Biochemist: The target is a Transportin-2-like protein from Neognathae birds, possibly just one domain of it: MFWFPNSEPRIPAVLQALQPQNQHLFALAVDEDPEVRKNVCRALVMLLEVRIDRLIPHMYSIIQYMLQRTQDSDENVALEACEFWLTLAEQPICKDVLTAHLVQLIPILVHGMRYSEIDIILLK

The starting design is a 67-residue minibinder: SADEALKLLKKQAKVILKLAEIFQANEEEFSEDEGGYGFDWESIKEAVKEMLEKLEKEYEAIKKGLL

Computed backbone of the complex, before any changes:
Amino acid sequence: MFWFPNSEPRIPAVLQALQPQNQHLFALAVDEDPEVRKNVCRALVMLLEVRIDRLIPHMYSIIQYMLQRTQDSDENVALEACEFWLTLAEQPICKDVLTAHLVQLIPILVHGMRYSEIDIILLK
Amino acid sequence: SADEALKLLKKQAKVILKLAEIFQANEEEFSEDEGGYGFDWESIKEAVKEMLEKLEKEYEAIKKGLL
């Protein structure tokens, strides 16, 4: 019997890192390595899809983290952060958890589009 | 790369347009431009679509071998 490692080994570590007392350690663990930051975002996307119940108690911290990852300097991390928002948008609780954060999220996304446009223009 | 940047820009636009779809109903409770809270979702959608259209033109120009 096979099980997929993408759901079991990461979920407890991600949830533990998002607890308030561990936020500084979480930031340090993902700060320098974009591959780590990308994988954390991907794990949160998967958790939204299969175990959103485990995320709800931590949703404020998760949203704050994902707001930062939406502005990530690594394009692949920013892409995963966008997947988080799209996945959250499909959840019934979307309005309940996201409404208060739109004032931060929408400007971040609009400004991100402007930076992406600049990168495309400069790649000549 | 240009492909990665374009992919990101399209995804950012997709998020904004999806959120506009979900949250625009709240603005319709304000039958006029009352200057209250909330976003002007129609203006945001227009801005996003304009940015995409402009970018597609620029990208096609680049693809044609340097204009």

Where do they meet?

Structural biologist: The binder's two helices and connecting loop lie across a mostly helical surface. Target L79, L86, L102, I106, L109 and M113 supply hydrophobic patches, with E75, E83 and E90 alongside. Structures and outcomes here are all computed, not measured, with each effect inferred by comparing predicted interfaces. The reference is the best design so far, initially the starting one.

Biochemist: Binder L8, in the first helix, rests against target E75, A78 and L79. Is L8W favourable or unfavourable for binding?

Structural biologist: Strongly unfavourable, by prediction. Tryptophan keeps target A78 and L79 and reaches C82 instead of E75, while binder K11 loses target L86. The large ring probably fits poorly here and disturbs its neighbours.

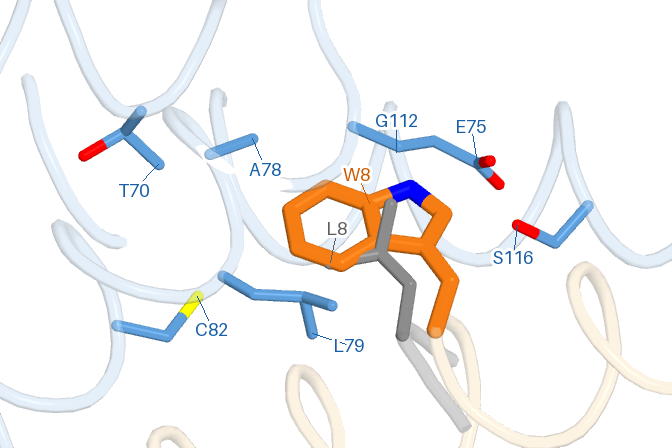
L8W near target E75, A78, L79 and C82, with the old side chain gray, the new one orange and target residues blue. Each close-up shows one of several predicted models, with close polar atoms joined by dashes; some don't hold up in repeat predictions, and the text doesn't count them.

Biochemist: Binder K18 touches target L86 and A89 and forms a salt bridge with E90. Binder K54 pairs with target E117, while L52 and L67 have no lasting contacts. Would K18V, L52Y, K54E and L67I together be a step backward?

Structural biologist: Yes, predicted binding worsens. V18 keeps only target L86, and the other new residues make no lasting contact. Losing both salt bridges is a plausible cause, though no swap is isolated.

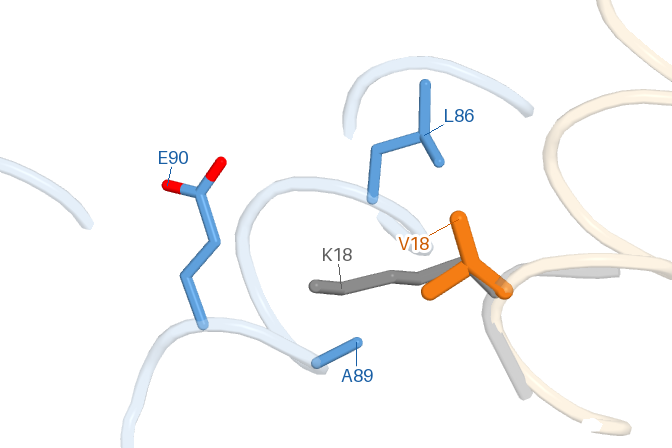
K18V beside target L86, A89 and E90.

Biochemist: Binder W41, in the second helix, covers target L102 and I106. Does W41V make a better binder?

Structural biologist: No, a worse one in the model. Valine holds neither residue, probably because it is too short to reach that hydrophobic patch.

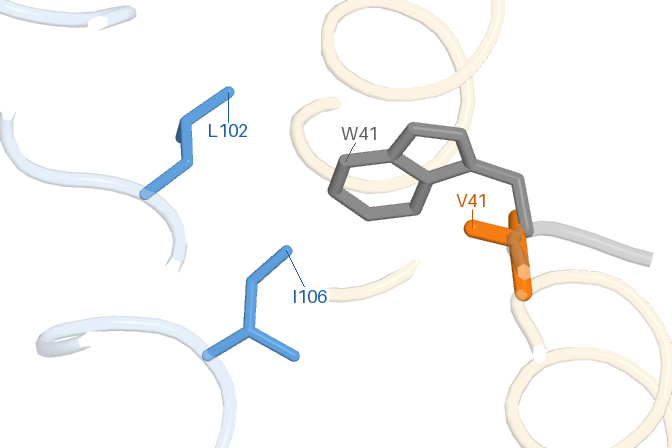
W41V with target L102 and I106.

Biochemist: Binder E4 sits near the like-charged target E75, and binder F23 lies against target K95, T99 and L102. Binder I44 grazes target I106, and L52 has no regular partner. Are E4A, F23I, I44V and L52A favourable together?

Structural biologist: They are predicted to be very unfavourable. A4 touches target E75, but I23 keeps only L102, and binder F39 loses target L102 and I106. Shrinking several hydrophobic side chains may loosen this end of the interface, though the blame can't be divided.

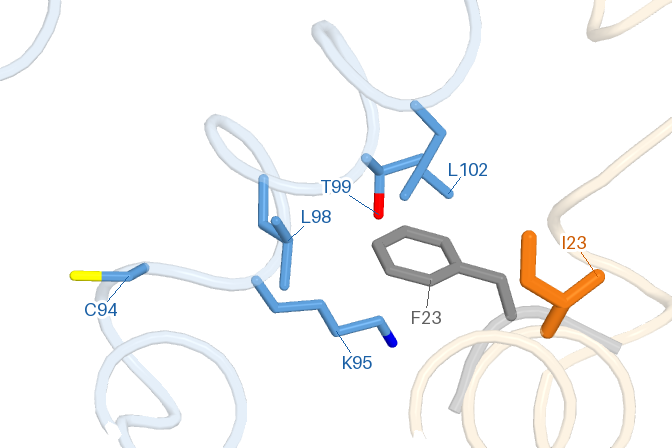
F23I among target C94, K95, L98, T99 and L102.

Biochemist: Binder A13 meets target M113, binder I16 meets target L109 and V110, and binder M51 meets target M113 and R114. Binder E53 is free of the target. Would A13G, I16V, M51L and E53K set us back?

Structural biologist: No, the prediction is more like standing still. G13 only brushes target M113, V16 keeps L109, and L51 touches M113 and E117. Modest changes around this methionine seem tolerable as a set, so the reference stays.

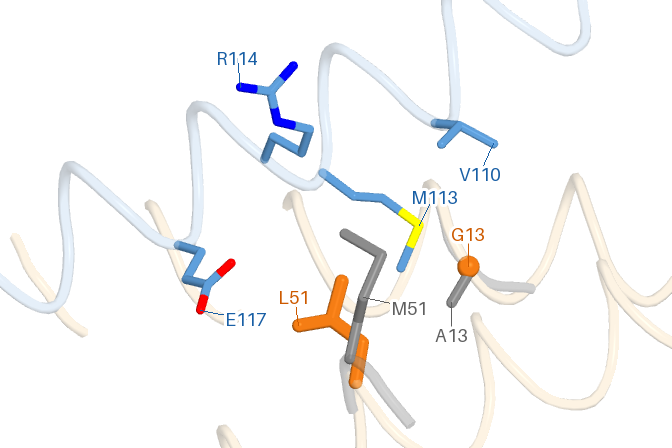
M51L and A13G near target V110, M113, R114 and E117.

Biochemist: Binder L9 touches target M113, S116 and E117. Binder Q12 touches target L109, G112 and M113, with hydrogen bonds to S116 and the M113 backbone. Binder F39, in the loop, covers target L102, V103 and I106, beside binder W41. Do L9K, Q12K, F39V and W41F improve the binder?

Structural biologist: No, it's no different in the prediction. K9 hydrogen-bonds to the backbone of target G112 and R114 and forms a salt bridge with D119, while K12 loses the glutamine's hydrogen bonds. V39 and F41 keep their predecessors' partners. Gains and losses may cancel, and nothing carries forward.

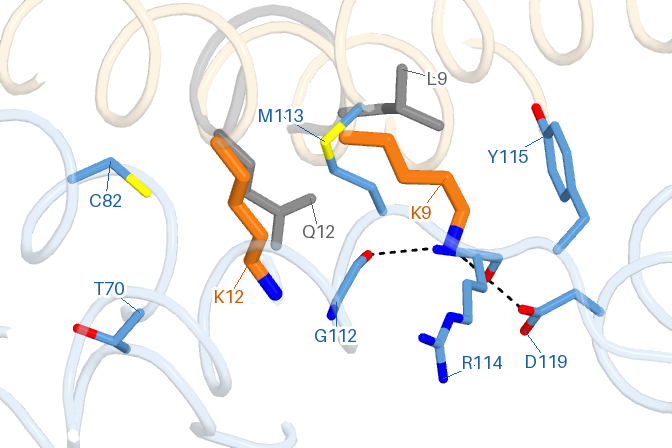
Q12K and L9K near target G112, M113, R114 and D119.

Biochemist: Binder S1 skims target E75. With binder L9, I44 and M51 placed as before, are S1A, L9F, I44V and M51I favourable or unfavourable?

Structural biologist: Heavily unfavourable, as modelled. A1 still skims target E75, V44 slips off I106, and F9 and I51 each keep only M113. A rigid ring may not suit position 9. Then again, I44V appears in both this and an earlier poor variant, so the cause is uncertain.

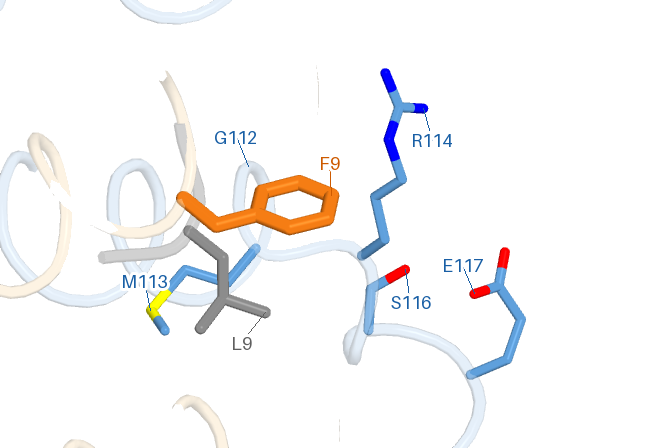
L9F beside target M113, S116 and E117.

Biochemist: Binder N26 only brushes target K95, and binder E58 has no lasting partner. Would N26Y and E58I, combined with L9K and Q12K beside target M113, be a step backward?

Structural biologist: No, a predicted step forward, and all four swaps enter the reference. K9 again binds the backbone of target G112 and R114 and pairs with D119, while K12 touches L109 and G112. Y26 lies against target K95, and I58 against Y115. The same lysines were in a neutral variant, so the gain may come from this added packing, from keeping binder F39 and W41, or both.

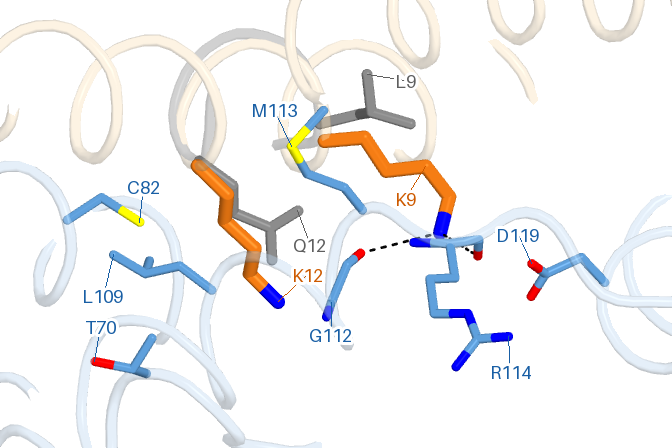
Q12K and L9K with target L109, G112, M113, R114 and D119.

Biochemist: Binder K14 touches target L86, binder Q24 and F30 have no regular partners, and binder F39 covers its hydrophobic patch. Do K14E, Q24L, F30L and F39V give a better binder?

Structural biologist: No, a far worse one by prediction, with no reliable bound arrangement and so no contacts to interpret. E14 might be repelled by target E83 and E90, but that is a guess. F39V also appeared in a neutral variant, so it can't simply be blamed.

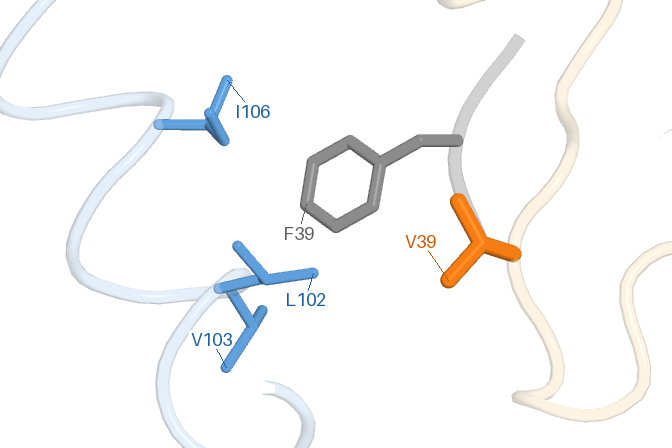
F39V near target L102, V103 and I106, with the variant laid onto the reference's pose.

Biochemist: In the current reference, binder A5 just grazes target E75. Is A5H favourable?

Structural biologist: It looks neutral in the model. Histidine hydrogen-bonds to target E75 and touches L122 and L123, yet the new contacts bring no evident benefit. A5 stays.

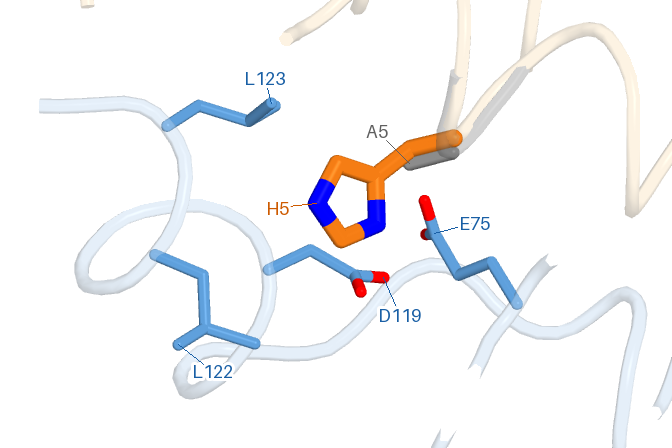
A5H among target E75, D119, L122 and L123.

Biochemist: Binder I16 rests on target L109 and V110. Binder L19, I22 and I58 meet target L98, A89 and Y115, respectively. Would I16T, L19R, I22V and I58A be a setback?

Structural biologist: Yes, predicted binding worsens sharply, and the model cannot place the binder with confidence. Putting a hydroxyl and a charge against hydrophobic surface while trimming other side chains is probably costly, but their effects can't be separated.

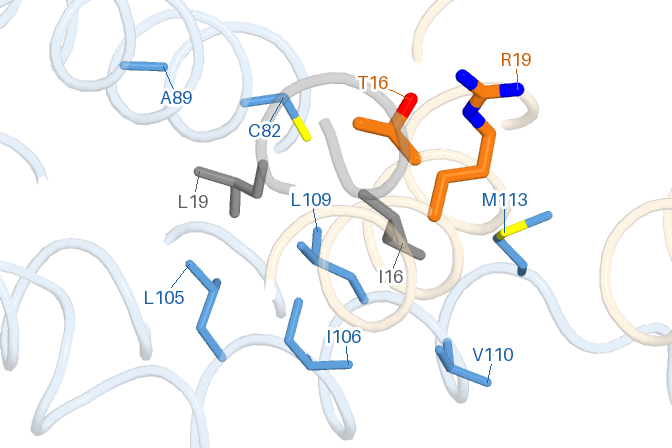
L19R and I16T near target A89, L105, I106, L109 and V110, with the variant laid onto the reference's pose.

Biochemist: Binder L55, in the second helix, now touches target M113 and Y115. Does L55N make a better binder?

Structural biologist: Yes, the model says it does, and this becomes the reference. Asparagine keeps target Y115 and hydrogen-bonds to the M113 backbone. Binder K9 also gains target Y115, and binder I58 gains target I120. The amide probably satisfies a backbone group at the helix end, which leucine cannot do.

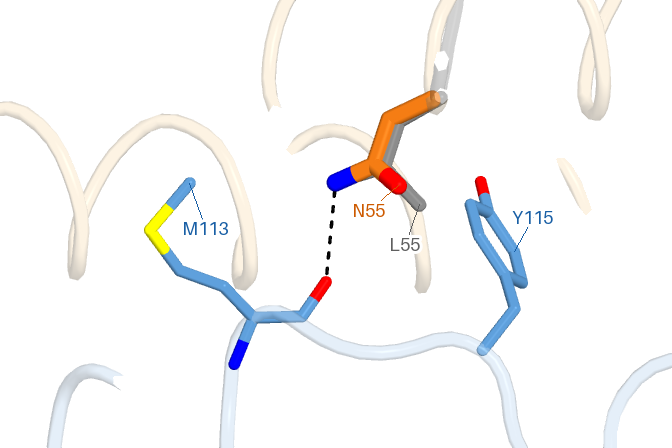
L55N with target M113 and Y115.

Biochemist: Binder L6 makes only glancing contact with target Y115. Is L6Y favourable or unfavourable?

Structural biologist: Neither, by prediction. Tyrosine is just as loosely engaged, which suggests a peripheral position. L6 stays.

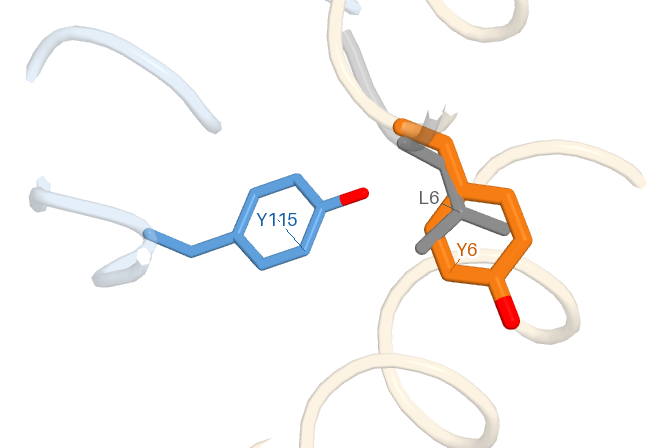
L6Y beside target Y115.

Biochemist: Binder M51 now lies against target V110, M113 and R114. Would M51I alone be a step backward?

Structural biologist: No, computed binding holds about level, and M51 stays. Isoleucine gives up target V110 but keeps M113 and R114. With leucine also present in a neutral variant, several aliphatic shapes seem acceptable here.

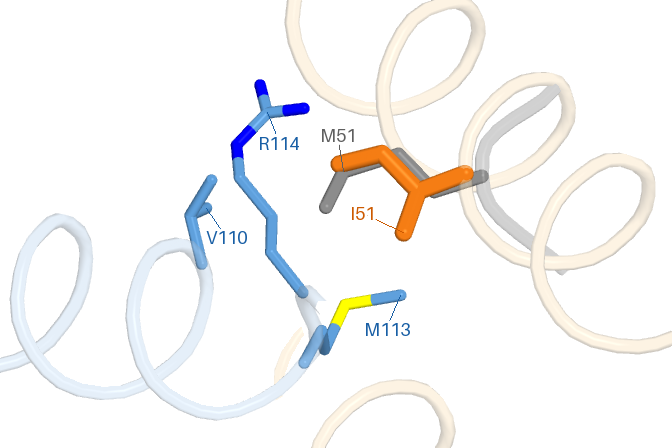
M51I against target V110, M113 and R114.

Biochemist: Binder V15 nestles among target C82, W85, L86 and L109. Does V15T improve the binder?

Structural biologist: No, it is predicted to be worse. Threonine keeps target L86 and L109 but loses C82 and W85. Since it is nearly valine's shape, the likely problem is a hydroxyl in a hydrophobic pocket.

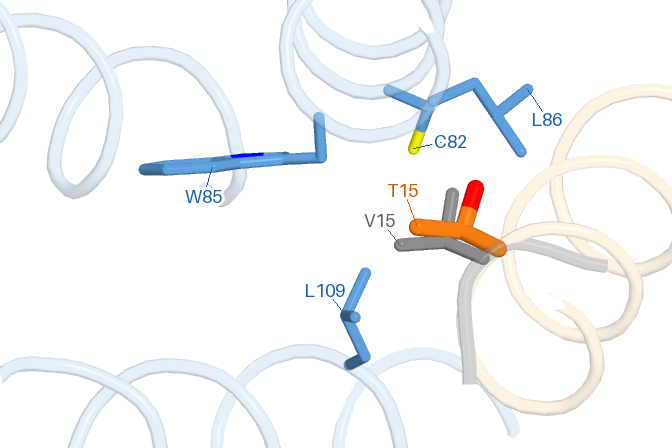
V15T among target C82, W85, L86 and L109.

Biochemist: Binder E4 still sits near the negative charge of target E75. Is E4T favourable?

Structural biologist: It looks neutral in the prediction. Threonine touches target E75 and removes the like-charge pairing, so that repulsion probably costs little. E4 stays.

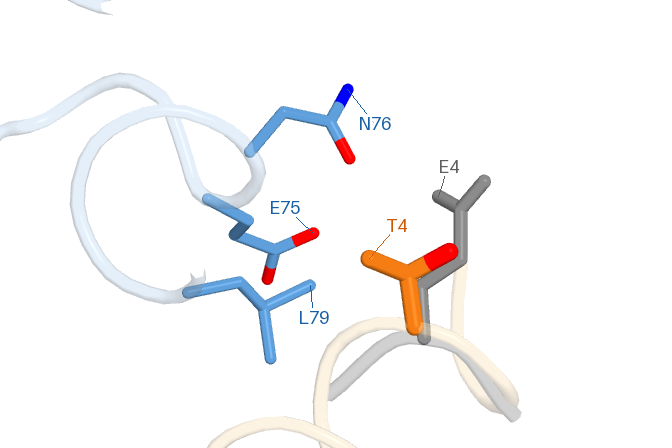
E4T near target E75, N76 and L79.

Biochemist: Which design is best overall?

Structural biologist: The one carrying L9K, Q12K, N26Y, L55N and E58I. Its interface is confidently modelled, and it is predicted to bind far better than the start: SADEALKLKKKKAKVILKLAEIFQAYEEEFSEDEGGYGFDWESIKEAVKEMLEKNEKIYEAIKKGLL

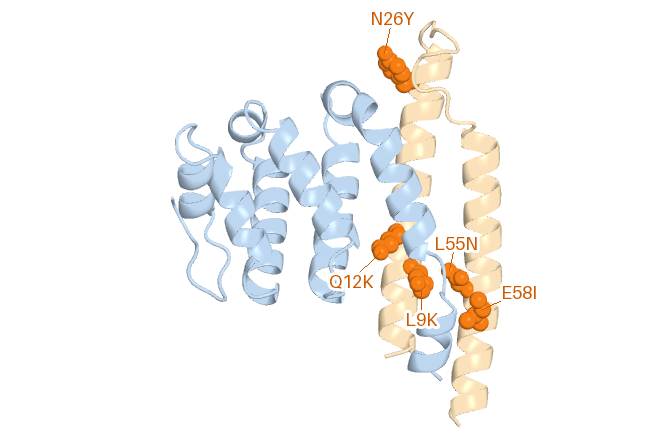
The final complex, with the target pale blue, the binder pale orange and side chains that differ from the start as orange spheres.

Biochemist: So what does this target want from a binder?

Structural biologist: The predictions favour a hydrophobic strip with well-placed polar partners along its edges. Single swaps give the firmest lessons: leucine at binder 8 against target A78 and L79, nonpolar valine at 15 by target W85, a large hydrophobic side chain at 41 over target L102 and I106, and asparagine at 55 for the target M113 backbone.

Grouped swaps more tentatively support keeping binder I16, L19 and F23 on the hydrophobic face and K18 opposite target E90. They also favour the combination of binder K9 near the target's G112 and R114 backbone, K12 by target L109, Y26 on target K95 and I58 on target Y115.

Binder positions 4, 5, 6 and 51 tolerate the single swaps tried without gaining from them. The predictions argue against tryptophan at 8, a hydroxyl at 15, a short side chain at 41, and making several hydrophobic interface residues smaller or more polar at once.